The target is a TPM domain-containing protein from Streptosporangiaceae, possibly a single domain of it. Its site combines strands, neighbouring helices and loops, and offers both hydrophobic side chains and arginines.

Target sequence: MAMLSTLQAVDIRTVVRNANIRTGLHFAVYTGPSQGPRRHFAERLHAALGAQAPYSVLIMVDTAGRGLEIVTGELARQRLSDGDCRLVAMSMATRFSVGDLMGGLAGGIGALAGRARG

Starting minibinder, 89 residues: MISAKELAEKAQKSKLLPESAKKLLQKAFKAFLEDYGVEEDEVIDEEIFEELLDEVAELVKIAEESGDKSPNFTQIEFALRVAFNKSRQ

Structure prediction before any mutation:
């Protein structure tokens, strides 16, 4: 089980901010336990973003189960396909499996931002 | 109605939260204002503010049950996002 330290949390905020600026999308990260089935919980987190949810890309890392979900809103999906998200998620999961939470998150967010169509 | 500026001050004076959670909430709040375009004079309902404090207290309880000292920054950030999104509806 990997925990996101205070310094790692600050680094992720910078990566998210840069991705938001580069793409015009709203990247959001949650790390922590899932409340219920992971995909369903991630979708609830995404929906909780409210009016911004259609433009949002949520990356949810389930620290208890070492799971990962990427949820895209309807407008975000026009720029990032489910296939793009699956490919990046596989890469992130590989890094998570060796304990590299920060590398997986930073690399994954950067890859999603790079794949997003303009 | 509580302004975004007053929210941090009221949360700091809360007796519901341990000091570490108050400090984390204050840091997350400052970063949230800077990152997500929330103005200091944007307001939320007092009921929504109380829901935010209850959510943070629940996150602290969960962290303690897991052996952690406090919730991580992303959990607090999401609580803030939910609160402000509710107030904008």
């Amino acid at each position: 089980m990997a925990m996101l330290s205070t310094l790692q949390a600050v680094d992720i905020r910078t990566v998210v901010r840069n991705a938001n600026i580069r793409t015009g999308l709203h990247f959001a990260v949650y790390t922590g336990p899932s409340q219920g089935p992971r995909r369903h919980f991630a979708e609830r987190l995404h929906a909780a973003l409210g009016a911004q949810a259609p433009y949002s890309v949520l990356i949810m890392v389930d620290t208890a189960g070492r799971g990962l979900e990427i949820v895209t809103g309807e407008l975000a999906r026009q720029r990032l396909s489910d296939g793009d998200c699956r490919l990046v998620a596989m890469s992130m999961a590989t890094r998570f499996s060796v304990g590299d939470l920060m590398g997986g998150l930073a690399g994954g967010i950067g890859a999603l931002a790079g794949r997003a169509r303009g | 109605m509580i302004s975004a500026k007053e929210l941090a001050e009221k949360a700091q004076k809360s007796k519901l939260l341990p000091e570490s959670a108050k400090k984390l909430l204050q840091k997350a709040f400052k970063a949230f204002l800077e990152d997500y375009g929330v103005e200091e004079d944007e307001v939320i309902d007092e009921e929504i503010f109380e829901e935010l404090l209850d959510e943070v207290a629940e996150l602290v309880k969960i962290a303690e049950e897991s052996g952690d000292k406090s919730p991580n920054f992303t959990q607090i950030e999401f609580a803030l996002r939910v609160a402000f999104n509710k107030s904008r509806q």

At the start, binder Asn72 and Thr74 hydrogen-bond to the backbone of target Thr31. Binder Phe78 sits among target Ala28, Tyr30, Leu45, Leu49 and Leu58, while binder Asp35 pairs with target Arg13 and Arg17. All structures and binding changes here are computed, and none is confirmed by measurement. Each mutant is made from the best binder so far, called the reference.

F73V with N85G is expected to lower affinity for the target. In binder helix 4, Phe73 rests on target Ala9 and Asn85 grazes target Leu49. The mutant has no reliable pose; valine's shorter reach and glycine's tendency to loosen a helix could both contribute.

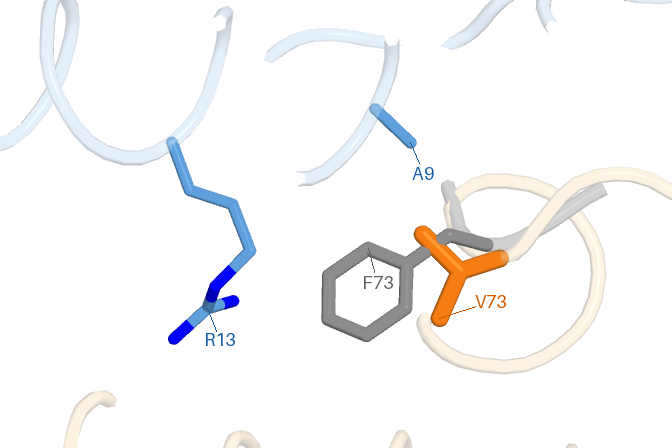
F73V near target Ala9 and Arg13, with the old side chain gray, the new one orange and target residues blue. These views use one predicted model apiece and draw its polar contacts as dashes; the discussion ignores those that don't recur across predictions.

Predicted affinity after T74F and Q75L stands below that of the reference. In binder helix 4, Thr74 hydrogen-bonds to target Thr31 and Gln75 lies against target Tyr30. No convincing complex emerges, perhaps partly because phenylalanine brings bulk and no hydroxyl to a strand that offers polar partners.

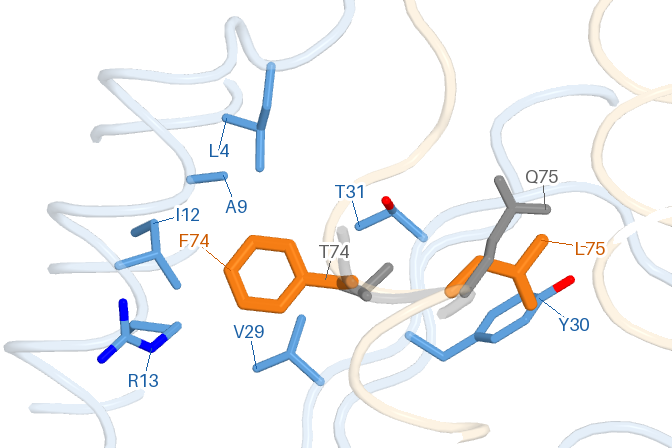
T74F and Q75L beside target Val29, Tyr30 and Thr31.

Carrying F73Y and Q75L, the binder is predicted to bind worse than the reference. Its placement is uncertain, so the old contacts with target Ala9 and Tyr30 cannot be followed. The added hydroxyl may be awkward to bury, or the lost amide may matter.

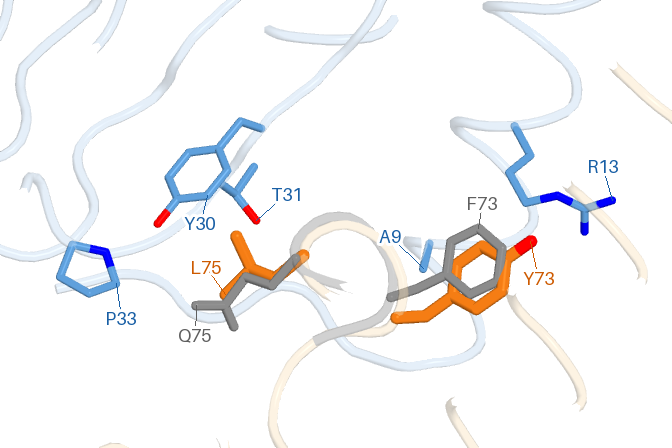
F73Y and Q75L laid onto the reference pose, near target Ala9, Arg13, Tyr30 and Thr31.

Compared with the reference, the mutant carrying D68A and R81F shows a predicted loss of affinity. Binder Asp68, in a loop, has no lasting target contact, and Arg81 in helix 4 only brushes target Phe27 and Ala28. The mutant cannot be placed reliably, and these sparse contacts do not explain the loss.

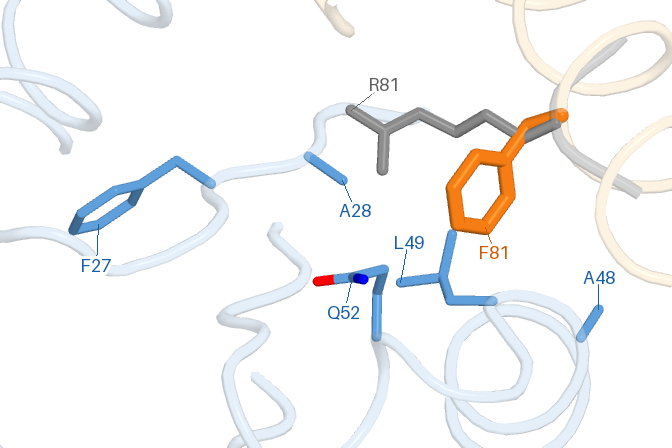
R81F laid onto the reference pose, near target Phe27, Ala28, Leu49 and Gln52.

A8L with Y36N is expected to raise affinity greatly, and this mutant becomes the reference. Neither position, in binder helices 1 and 2, steadily touches the target before or after, yet the pose moves. Binder Asp54 replaces Asp35 as the partner of target Arg13, binder Leu16 meets target Phe41, and the backbone of binder Lys15 hydrogen-bonds to target Gln35. The effect is presumably indirect, perhaps through repacking of the binder's helices.

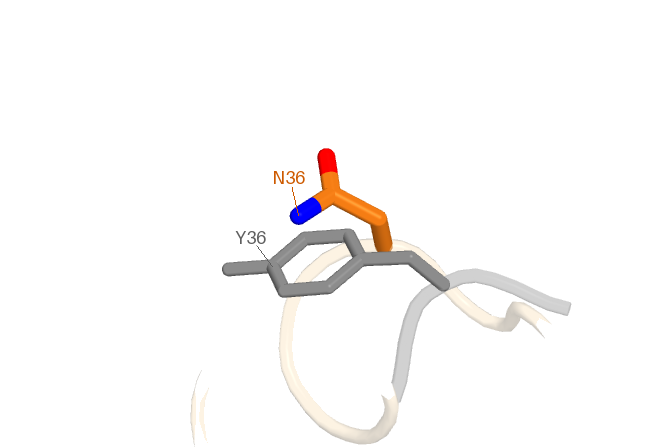
Y36N, with the old binder laid onto the new pose and no target residue close enough to draw.

Computed affinity after E50W and F78M falls far below that of the reference. Binder Glu50, in helix 3, just reaches target Arg13, while Phe78 in helix 4 nestles against target Tyr30, Leu45, Leu49 and Leu58. No dependable pose remains. Removing an acid near arginine and trading a rigid ring for a flexible chain are both plausible costs.

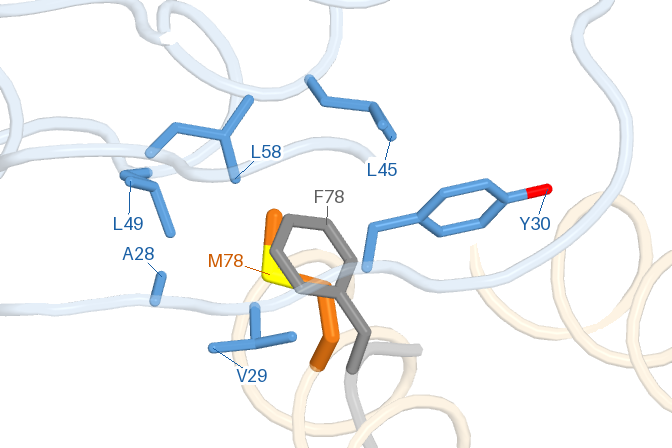
F78M among target Tyr30, Leu45, Leu49 and Leu58.

With L53V and F73S, the binder is predicted to bind far worse than the reference. Binder Phe73 now leans on target Arg13, which Leu53 in binder helix 3 skims; neither smaller replacement keeps a steady contact. The binder shifts and loses the recently gained Lys15, Leu16 and Asp54 interactions, although its Asp35 finds target Arg17 and its Ile62 target Gln35. Packing along target Arg13 may help hold the pose.

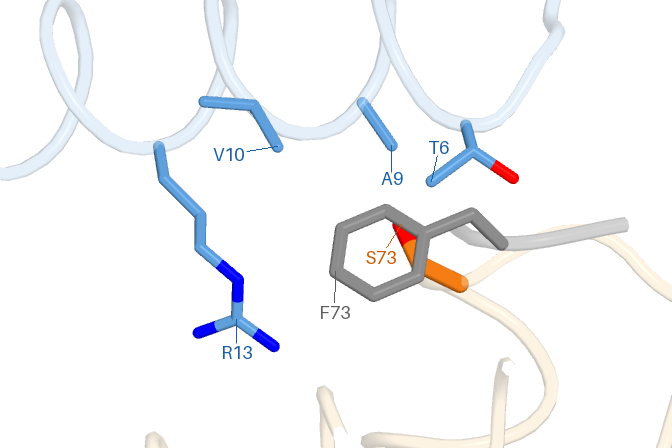
F73S near target Thr6, Ala9, Val10 and Arg13.

Against the reference, the mutant carrying D54Y and E77D shows a modelled loss of affinity. Tyrosine gives up the salt bridge from binder helix 3 to target Arg13, which pairs instead with binder Asp77, in helix 4, and Asp35. The pose shifts, and binder Lys15 and Leu16 leave target Gln35 and Phe41. Where the acids sit seems to matter as well as their charge.

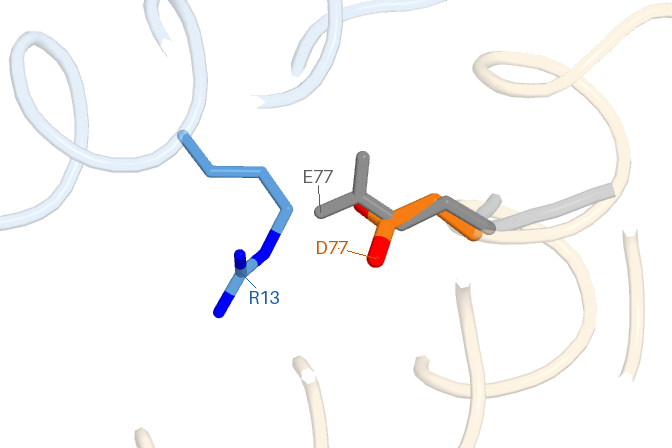
E77D beside target Arg13.

Q12M with S66K is expected to raise affinity, and both substitutions are carried forward. These positions, in binder helices 1 and 3, make no persistent target contact in either form, so the contacts leave the gain unexplained.

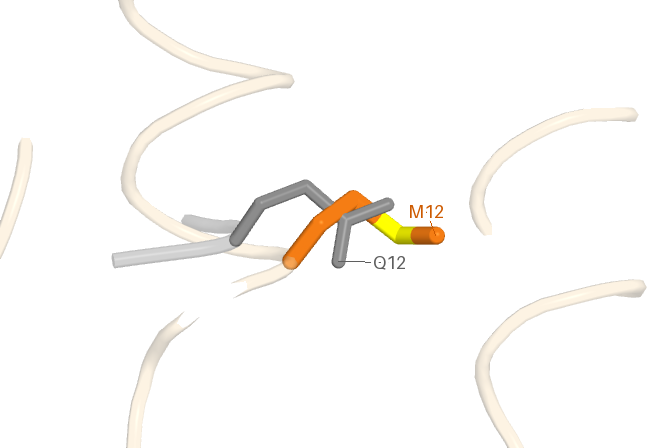
Q12M, with no target residue within drawing distance.

Predicted affinity after V43I and I62S stands far below that of the new reference. Neither binder position, 43 in a loop or 62 in helix 3, engages the target before or after. The binder nevertheless moves, gaining contacts with target Arg13 and Leu49, while its Lys15 leaves target Gln35 and its Leu16 leaves target Phe41 and Leu45. Disturbed packing inside the binder is a possible cause.

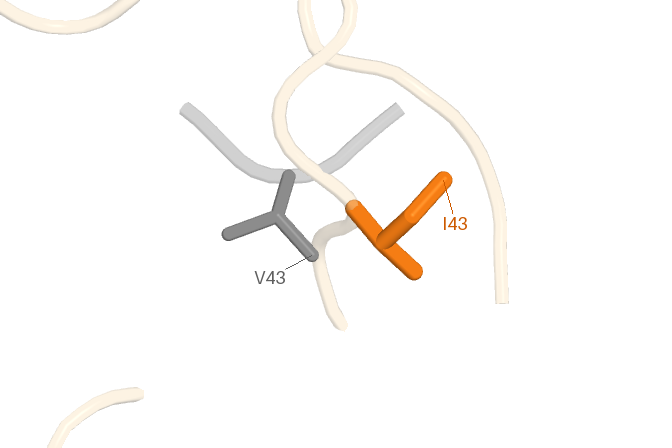
V43I, with no target residue near enough to show.

Carrying T74N and Q75W, the binder is expected to bind far worse than the reference. Binder Thr74 fits against target Val29 and Tyr30 while hydrogen-bonding to Thr31, and binder Gln75 also touches that tyrosine. The mutant has no trustworthy pose. Asparagine is polar but lacks threonine's methyl group, and tryptophan may crowd the strand.

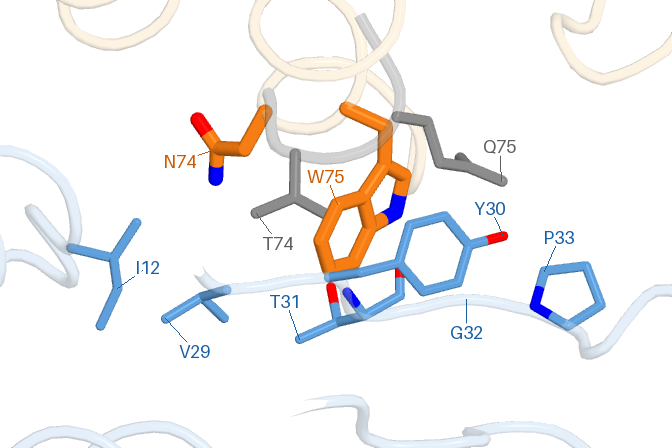
T74N and Q75W laid onto the reference pose, beside target Val29, Tyr30 and Thr31.

Relative to the reference, the mutant with V43I and E55L shows a predicted loss of affinity. Binder position 55, in helix 3, lacks a steady target partner either way, as does 43. In the shifted pose, binder Lys61 and Glu64 reach the target loop containing Thr6 and Leu7, but binder Asp54 loses target Arg17 and binder Asn85 loses the backbone of target Ala48, apparently a poor exchange.

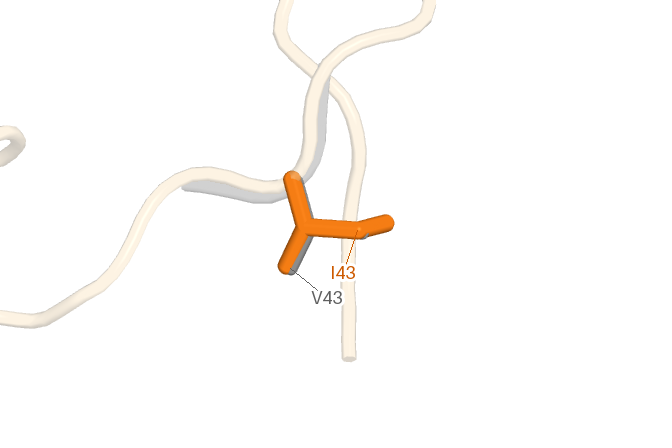
V43I, with the old binder laid onto the new pose and no target residue in range.

S20E with I62S is expected to lower affinity sharply. Neither Ser20, in binder helix 2, nor binder Ile62 holds a target contact, and the mutant's placement is unresolved. Serine is small, polar and a modest helix former, so at 62 it might weaken the fold, though S20E may also contribute.

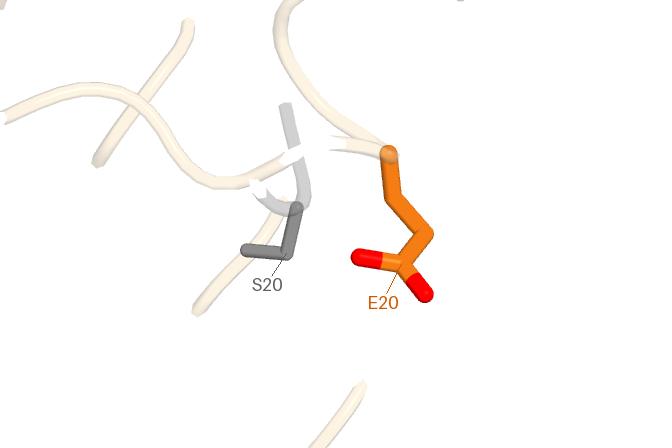
S20E laid onto the reference pose, with no target residue close enough to draw.

Modelled affinity after S20E and V43I lies below that of the reference. Neither position gains a target contact, but the binder again trades its bonds to target Arg17 and Ala48 for contacts with Thr6 and Leu7. The same shift accompanies V43I with E55L, which suggests the shared substitution is involved without isolating it.

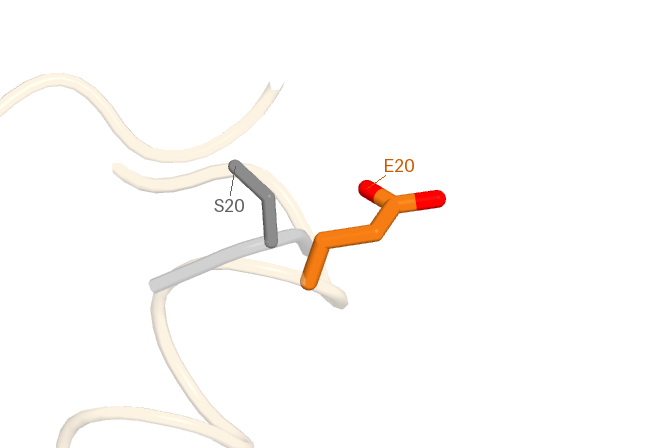
S20E, with no target residue near enough to show.

With E55L and I62S, the binder is predicted to bind far worse than the reference. Neither original helix 3 side chain steadily contacts the target, and no credible pose emerges. Every mutant containing I62S shows a large predicted loss, hinting that binder Ile62 supports the fold, although it is never changed alone.

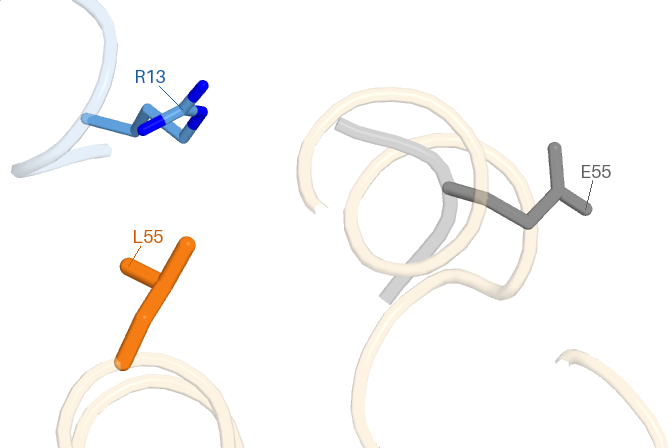
E55L laid onto the reference pose, near target Arg13.

Compared with the reference, the mutant carrying L53Q and F78L shows a predicted gain in affinity, and both substitutions are kept. Binder Gln53 lies along target Arg13 as leucine does, with a polar tip that may better suit the charged surroundings. Binder Leu78 keeps target Tyr30 and Leu45 but gives up Leu49 and Leu58. Elsewhere, binder Gln75 gains a hydrogen bond to the backbone of target Thr31, binder Glu77 a salt bridge to target Arg13, and binder Arg81 a hydrogen bond to target Gln52. Contacts with target Phe41 and the Ala48 backbone are lost. A smaller side chain at 78 may let helix 4 settle differently, but the two substitutions cannot be separated.

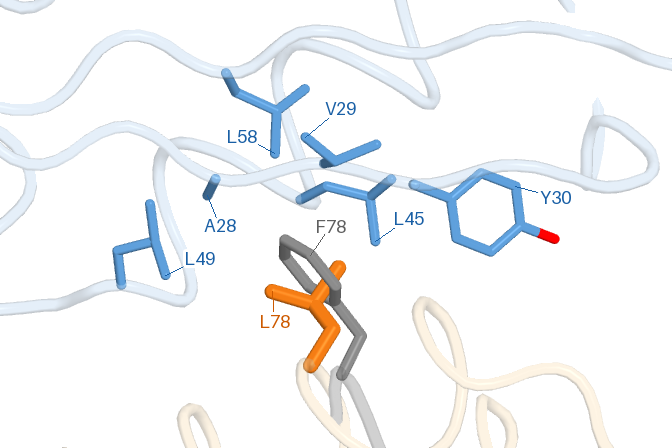
F78L among target Tyr30, Leu45, Leu49 and Leu58.

D54S with N85D is expected to lower affinity greatly. Binder Asp54 bridges target Arg13 and Arg17, while binder Asn85 hydrogen-bonds to target Gln52 and the backbone of Leu49. The mutant cannot be positioned with confidence. Serine removes the charge and aspartate removes the amide's hydrogen-bond donor, so either could be responsible.

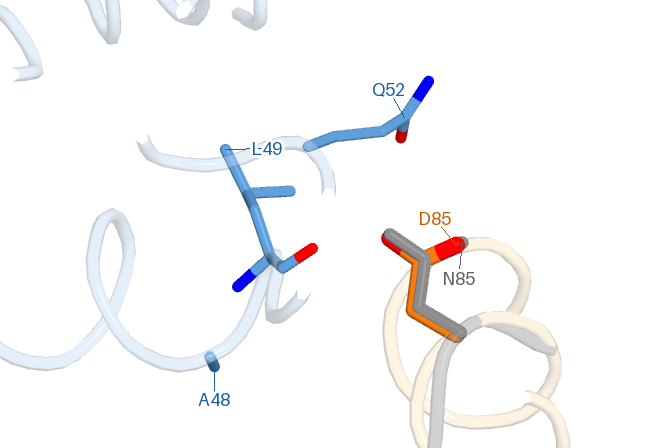
N85D laid onto the reference pose, near target Ala48, Leu49 and Gln52.

The best design overall carries A8L, Q12M, Y36N, L53Q, S66K and F78L. It is predicted to bind far better than the start, through a confidently modelled interface.

Final sequence: MISAKELLEKAMKSKLLPESAKKLLQKAFKAFLEDNGVEEDEVIDEEIFEELQDEVAELVKIAEEKGDKSPNFTQIELALRVAFNKSRQ

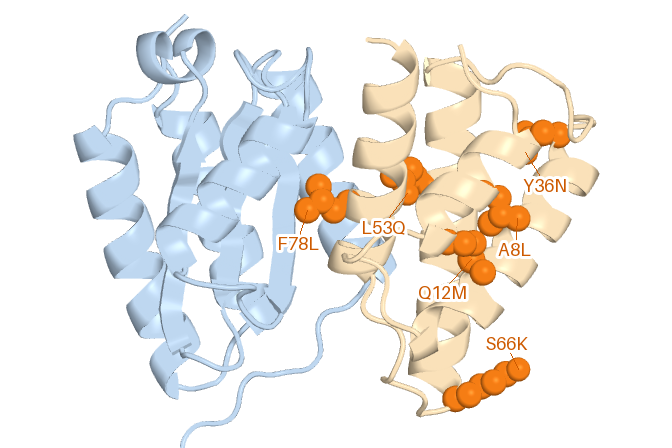
The final complex, with the target pale blue, the binder pale orange and side chains that differ from the start as orange spheres.

The predictions favor a binder that meets this target with helices 3 and 4. Acids at binder positions 50, 54 and 77 surround target Arg13, with Asp54 also reaching target Arg17, while binder Gln53 and Phe73 supply packing along target Arg13. The target strand at Thr31 suits hydrogen-bonding partners, here binder Asn72, Thr74 and Gln75. Target Tyr30 and Leu45 call for a hydrophobic side chain at binder position 78, where leucine suffices, and binder Arg81 and Asn85 provide hydrogen bonds around target Leu49 and Gln52.

Because the substitutions come in pairs, the cautions are inferences. The predictions argue against shrinking binder Phe73, putting bulky hydrophobic groups at 74 and 75, or removing the acid at 54 or the amide at 85. They also favor keeping binder Val43 and Ile62, along with Leu8, Met12, Asn36 and Lys66: positions with no steady target contact can still change how well the binder is expected to bind.